# Mutations in a nanobody directed at a Runella LytR/AlgR family regulator

The surface covered by the nanobody, on a LytR/AlgR family response regulator transcription factor from Runella, spanned helices, loops and a little strand, and mixed hydrophobic with polar side chains. All structures and outcomes here were predicted by computation, and none was tested experimentally.

Target sequence: MNRFVSVFITEILYIRSDVNYCYVYLRDGRKFLIAKTLKEYNDQLDAFLFARIHKSYLVNLSAIESCNYAGYEIRLYNGICLPIARRKRKVFFQQYTQAFALLPRLAS

Starting nanobody: QVQLVESGGGLVQVGGSLRLSCVVSGSVSRIPYVGWYRQAPGKRREMVADIFGEKYIYYAGSVKGRFTISRDNAKKTSYLQMNNVKPEDTGVYYCRLLVFTSYWGQGTQVTVSS

Numbering is sequential along each chain and follows no antibody scheme. All mutations were in the binder, and each trial was compared with the running best, initially the starting nanobody.

## Trial 1

With F to W at position 52, in CDR2, predicted binding was enhanced. The phenylalanine had rested against target F48, L49 and F100. Tryptophan kept the first two, reached L61 and S62, and hydrogen-bonded to the F48 backbone. Its larger ring and NH donor probably suited this partly polar site. The mutation was kept.

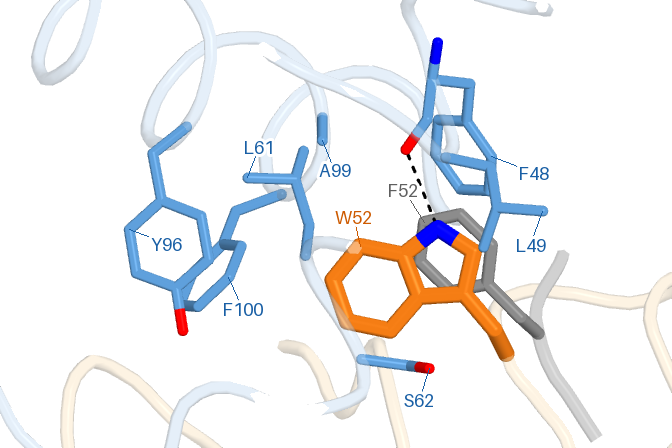
F to W at position 52 near target F48, L49 and S62, with the old side chain gray, the new one orange and target residues blue. Each close-up shows one of several predicted models, with close polar atoms joined by dashes; the text goes by what most predictions agree on, which may be fewer bonds.

## Trial 2

The modelled grip tightened with D to E at position 50, L to K at 98 and F to P at 100. In CDR2, E50 preserved the salt bridge to target R27 and added a hydrogen bond to S62. In CDR3, K98 hydrogen-bonded to the target backbone at S62 and I64, which leucine's side chain could not do, while P100 lay against target Y96 and F100. All three were carried forward, their separate contributions unresolved.

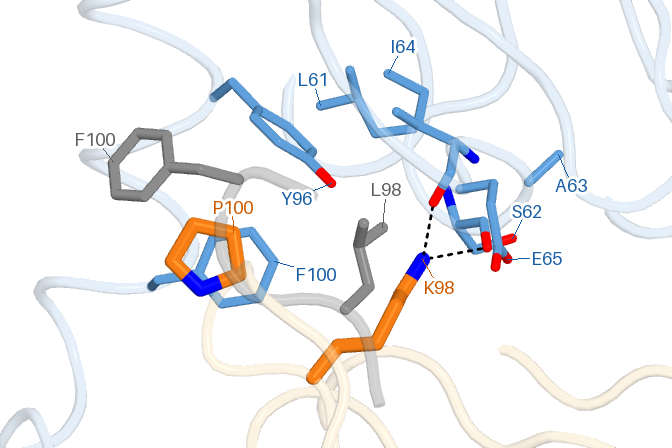
L to K at position 98 and F to P at 100, near target S62, I64, Y96 and F100.

## Trial 3

One change was made in CDR3, R to K at position 96, and predicted binding improved. Both residues formed a salt bridge with target E65, but binder S102 now also hydrogen-bonded to it. The slimmer lysine may have let both groups engage the carboxylate. This became the running best.

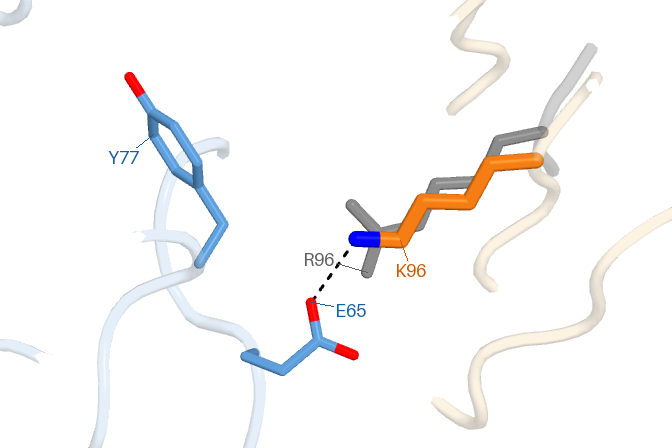
R to K at position 96, with target E65 and Y77.

## Trial 4

The variant with Y to R at position 33, E to I at 54 and Y to F at 56 lost much predicted affinity and was discarded. It could not be placed reliably on the target. Binder Y33 had grazed target S62, E54 had met P104, and Y56 had hydrogen-bonded to D46. Removing that tyrosine's hydroxyl was one possible cause among several.

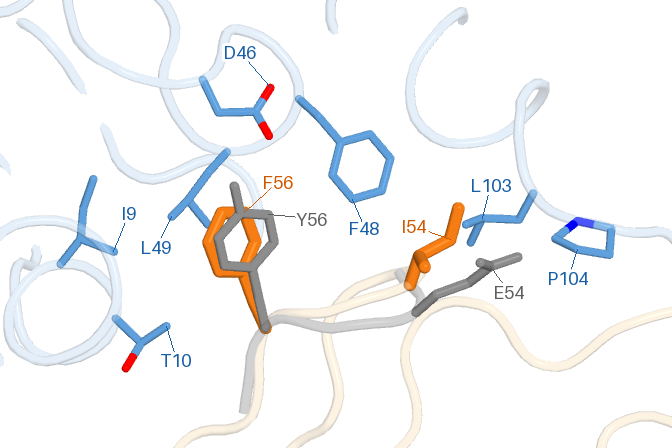
Y to F at position 56 and E to I at 54, laid onto the earlier pose near target D46 and P104.

## Trial 5

The computed affinity conferred by P to I at position 32 and W to L at 52 trailed far behind the running best. The binder shifted, and its CDR1 residue 32 left target F100 and L103 for F48. L52 retained some hydrophobic contact but lacked the hydrogen bond to the target F48 backbone. Either mutation could have been responsible, and neither was kept.

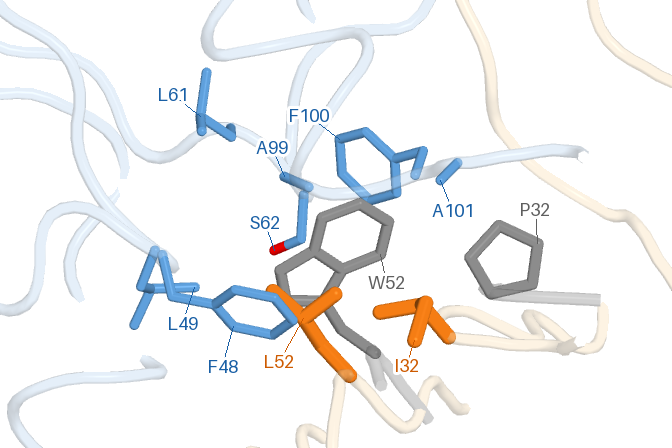
W to L at position 52 and P to I at 32, near target F48, L49 and F100.

## Trial 6

When P to I at position 32 was introduced alone, predicted affinity fell sharply. Proline had nestled against target F100 and L103, whereas the variant had no dependable binding orientation. Isoleucine is also hydrophobic, so proline's compact ring or backbone restraint probably mattered. Proline stayed.

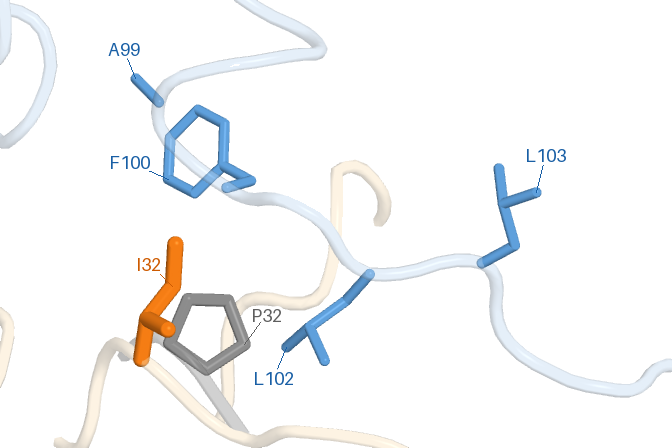
P to I at position 32, with target F100 and L103.

## Trial 7

In the presence of P to N at position 100, modelled binding was greatly diminished. Proline had lain against target Y96 and F100, but asparagine made no lasting contact. A polar amide seemed a poor partner for these aromatic rings, and it was rejected.

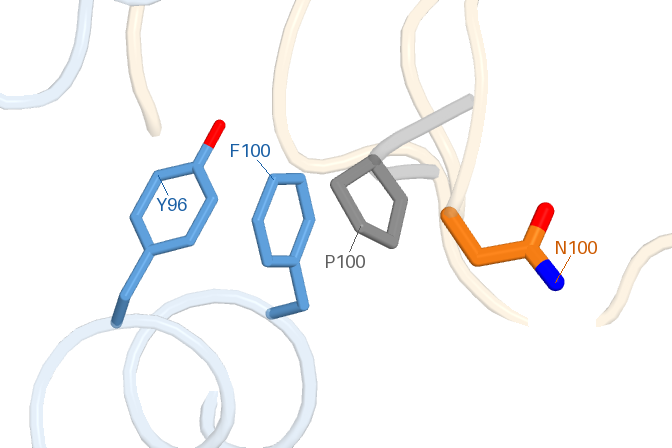
P to N at position 100, with target Y96 and F100.

## Trial 8

The predicted grip tightened with E to Q at position 50 and G to L at 53. Q50 exchanged the salt bridge to target R27 for a hydrogen bond and kept its bond to S62. L53 leaned on target F48, which glycine had only brushed, although binder W52 lost packing against F48, L49 and L61. The added hydrophobic cover may have helped, but neither mutation was isolated. Both were retained.

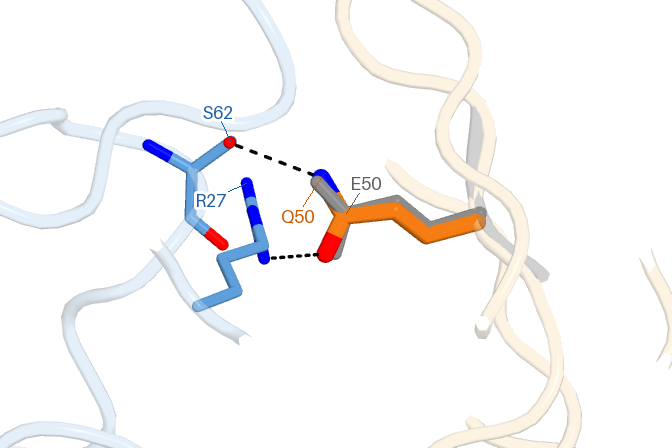
E to Q at position 50, with target R27 and S62.

## Trial 9

The next change was K to L at position 98, and predicted binding declined steeply. Leucine still touched target F100 but gave up lysine's packing on E65 and hydrogen bond to its backbone. The site apparently favored a long side chain ending in a donor. Lysine remained.

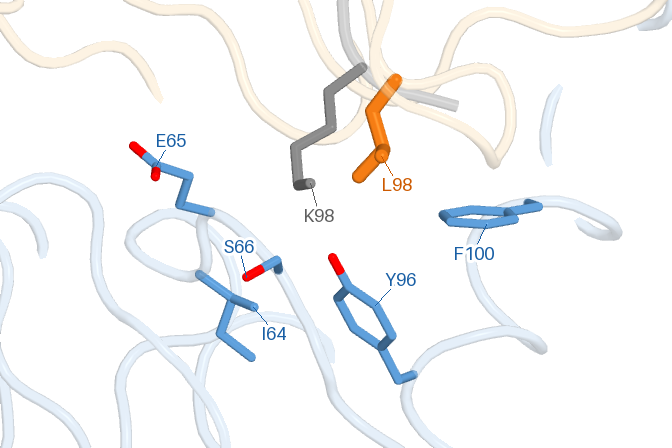
K to L at position 98, near target E65 and F100.

## Trial 10

The variant with R to H at position 30, in CDR1, lost predicted affinity and was set aside. Arginine had lain along target A101 and R105 and hydrogen-bonded to the L103 backbone. Histidine bonded to the target F100 backbone instead, and binder I31 and K76 lost touch with target L106. Arginine's reach seemingly outweighed any repulsion from R105.

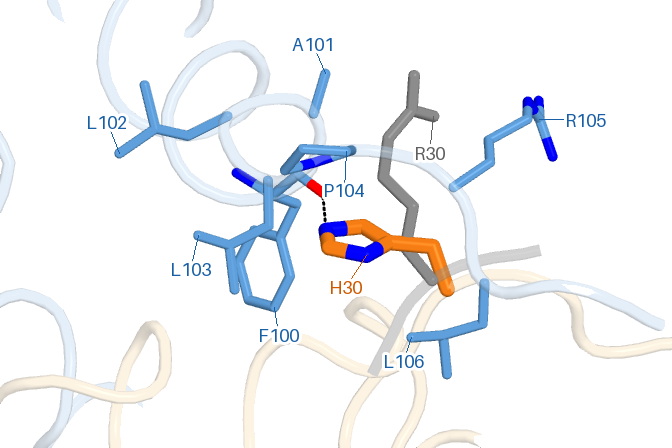
R to H at position 30, near target F100, L103 and R105.

## Trial 11

The modelled affinity conferred by P to I at position 32, W to F at 52 and K to G at 55 fell far short of the running best, which was kept. No credible binding arrangement emerged. Binder K55 had scarcely reached target D46, but the other two mutations removed the proline beside target F100 and the donor to the F48 backbone. Each had already compared unfavorably on its own.

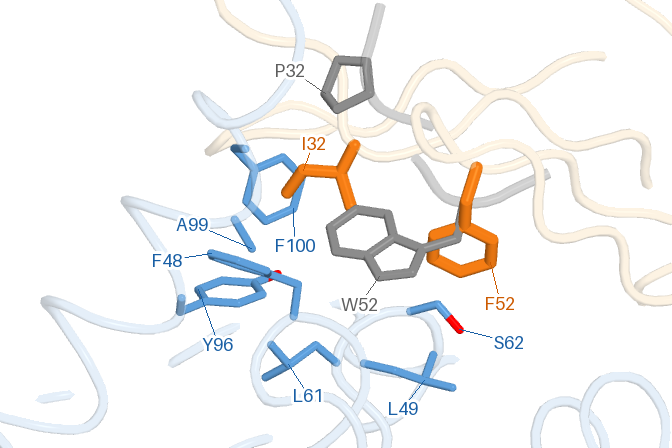
W to F at position 52 and P to I at 32, laid onto the earlier pose near target F48 and F100.

## Trial 12

When S to D at position 29, Y to G at 33 and P to V at 100 were introduced, predicted affinity dropped markedly. D29 turned a hydrogen bond with target R105 into a salt bridge. However, G33 lost a marginal contact with target S62, and V100 left Y96 and only skimmed F100. The new charge pair apparently could not compensate, and the variant was dropped.

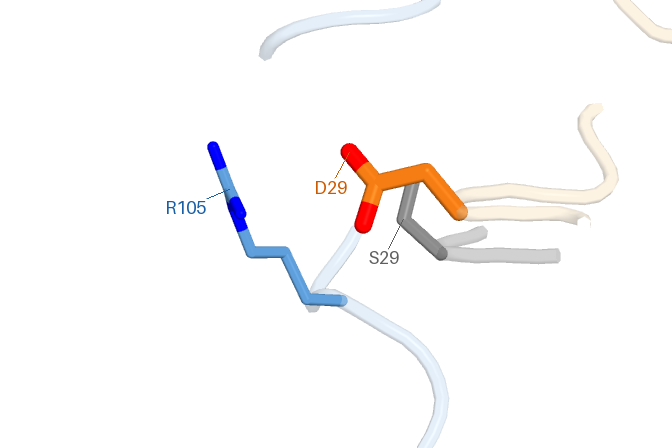
S to D at position 29, with target R105.

## Trial 13

With P to V at position 100 alone, computed binding was much weaker. Valine lost the packing against target Y96 and F100 and merely grazed E65. Since asparagine had also fared poorly, proline's ring shape or hold on CDR3 probably counted for more than hydrophobicity. Proline was retained.

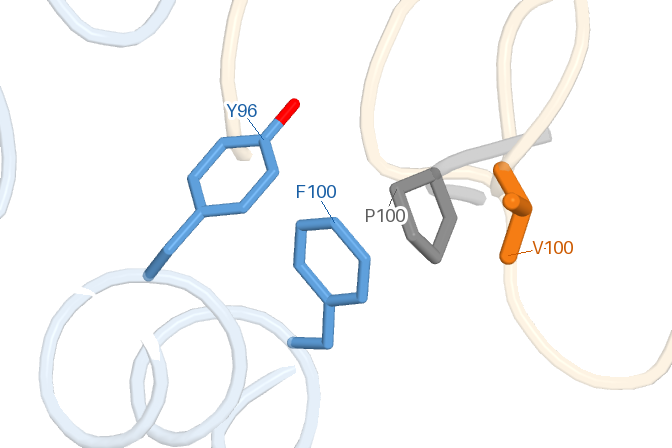
P to V at position 100, with target Y96 and F100.

## Trial 14

The predicted grip loosened greatly with Q to E at position 50 and Y to K at 56. The variant had no reliable placement and was not pursued. Glutamate at 50 had earlier paired with target R27, so suspicion fell on losing binder Y56, which had covered target T10 and L49 and hydrogen-bonded to D46.

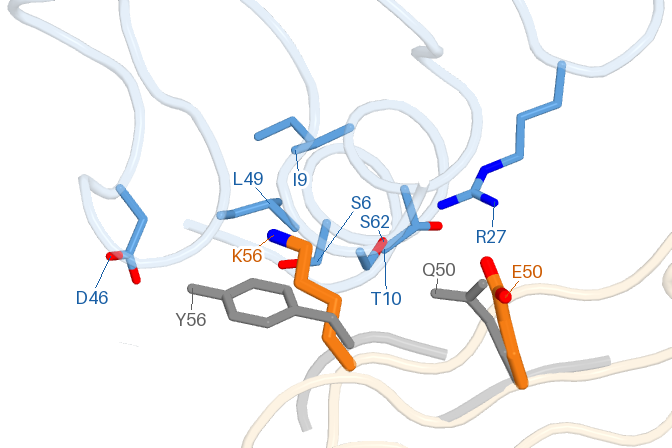
Y to K at position 56 and Q to E at 50, laid onto the earlier pose near target R27, D46 and L49.

## Trial 15

Two changes were made, W to I at position 52 and K to N at 96, and the predicted outcome was a large decline. The binder moved, I52 touched only target S62, and N96 lost the salt bridge to target E65. Two anchors had probably been weakened at once. Neither mutation was adopted.

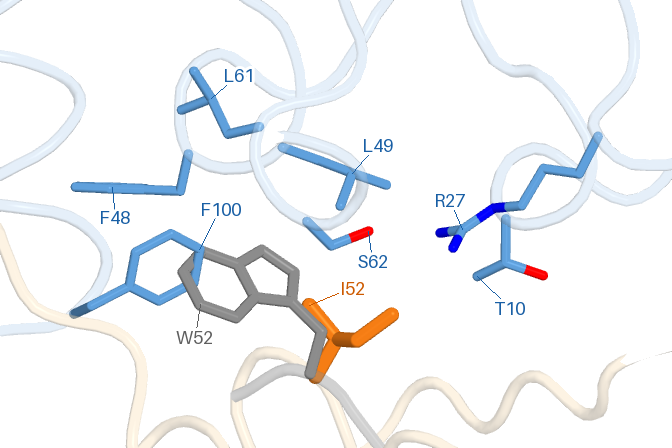
W to I at position 52, near target F48, S62 and F100.

## Trial 16

The variant with S to I at position 29, P to M at 32 and Y to L at 33 lost modelled affinity and was not kept. I29 packed against target R105 without serine's hydrogen bond, M32 reached target Y96 as well as F100, and L33 remained peripheral. Binder Q50 lost its bond to target R27, and W52 slipped off A99 and F100. The added hydrophobic contact seemingly did not offset these losses.

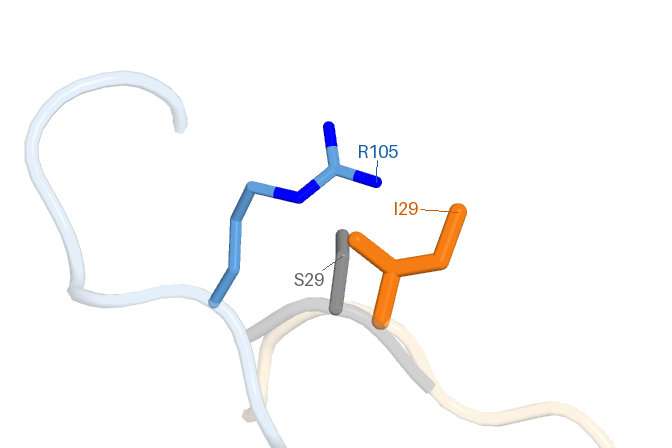
S to I at position 29, with target R105.

## Trial 17

The predicted affinity conferred by K to I at position 98 lagged far behind the running best. Isoleucine only brushed target I64 and Y96, and both binder residue 98 and S102 lost their hydrogen bonds to target E65. As with leucine, the missing reach and donor were the likely cause. The mutation was rejected.

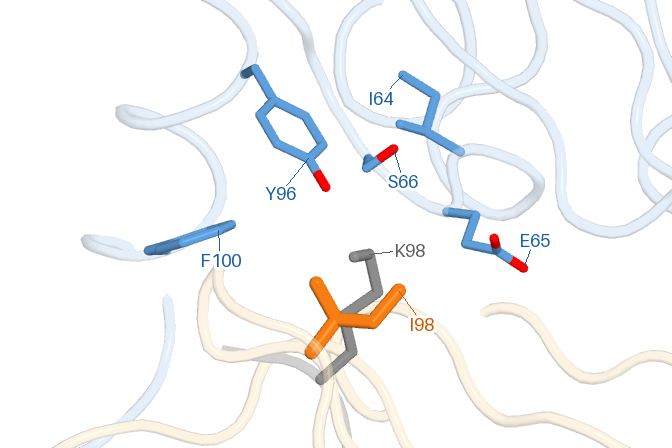
K to I at position 98, near target I64, E65 and Y96.

## The best design and the target's preferences

The best design came from trial 8. It carried Q50, W52, L53, K96, K98 and P100, had a confidently modelled interface, and was predicted to bind far better than the starting nanobody.

Final sequence: QVQLVESGGGLVQVGGSLRLSCVVSGSVSRIPYVGWYRQAPGKRREMVAQIWLEKYIYYAGSVKGRFTISRDNAKKTSYLQMNNVKPEDTGVYYCKLKVPTSYWGQGTQVTVSS

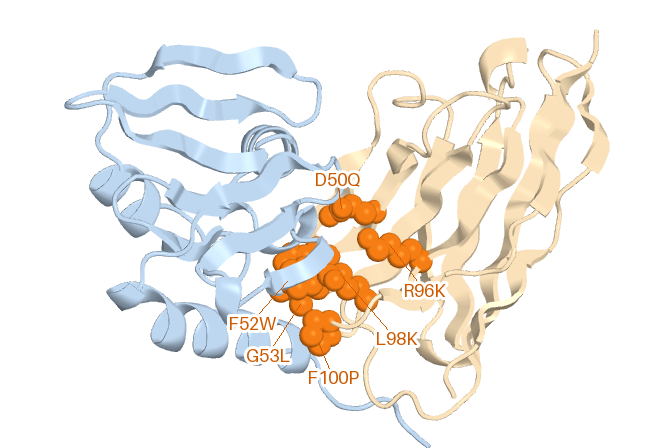
The final complex, with the target pale blue, the binder pale orange and side chains differing from the start as orange spheres.

The predictions favored lysines at binder positions 96 and 98, one pairing with the charge of target E65 and the other bonding to its backbone. They favored prolines at binder 32 and 100, against target F100 and, for the latter, Y96. Tryptophan at binder 52 combined a broad ring with a donor for the target F48 backbone, and arginine at binder 30 reached along the target's C-terminal tail.

Support was less direct for three binder residues changed only in combination: polar Q50 between target R27 and S62, hydrophobic L53 on F48, and aromatic, hydrogen-bonding Y56 at D46.

The predictions argued against replacing either proline, shrinking residue 52 or 30, or putting a branched hydrophobic residue at 98. Overall, they favored close-fitting rings on the target's aromatic patches and long donor side chains at its polar edges.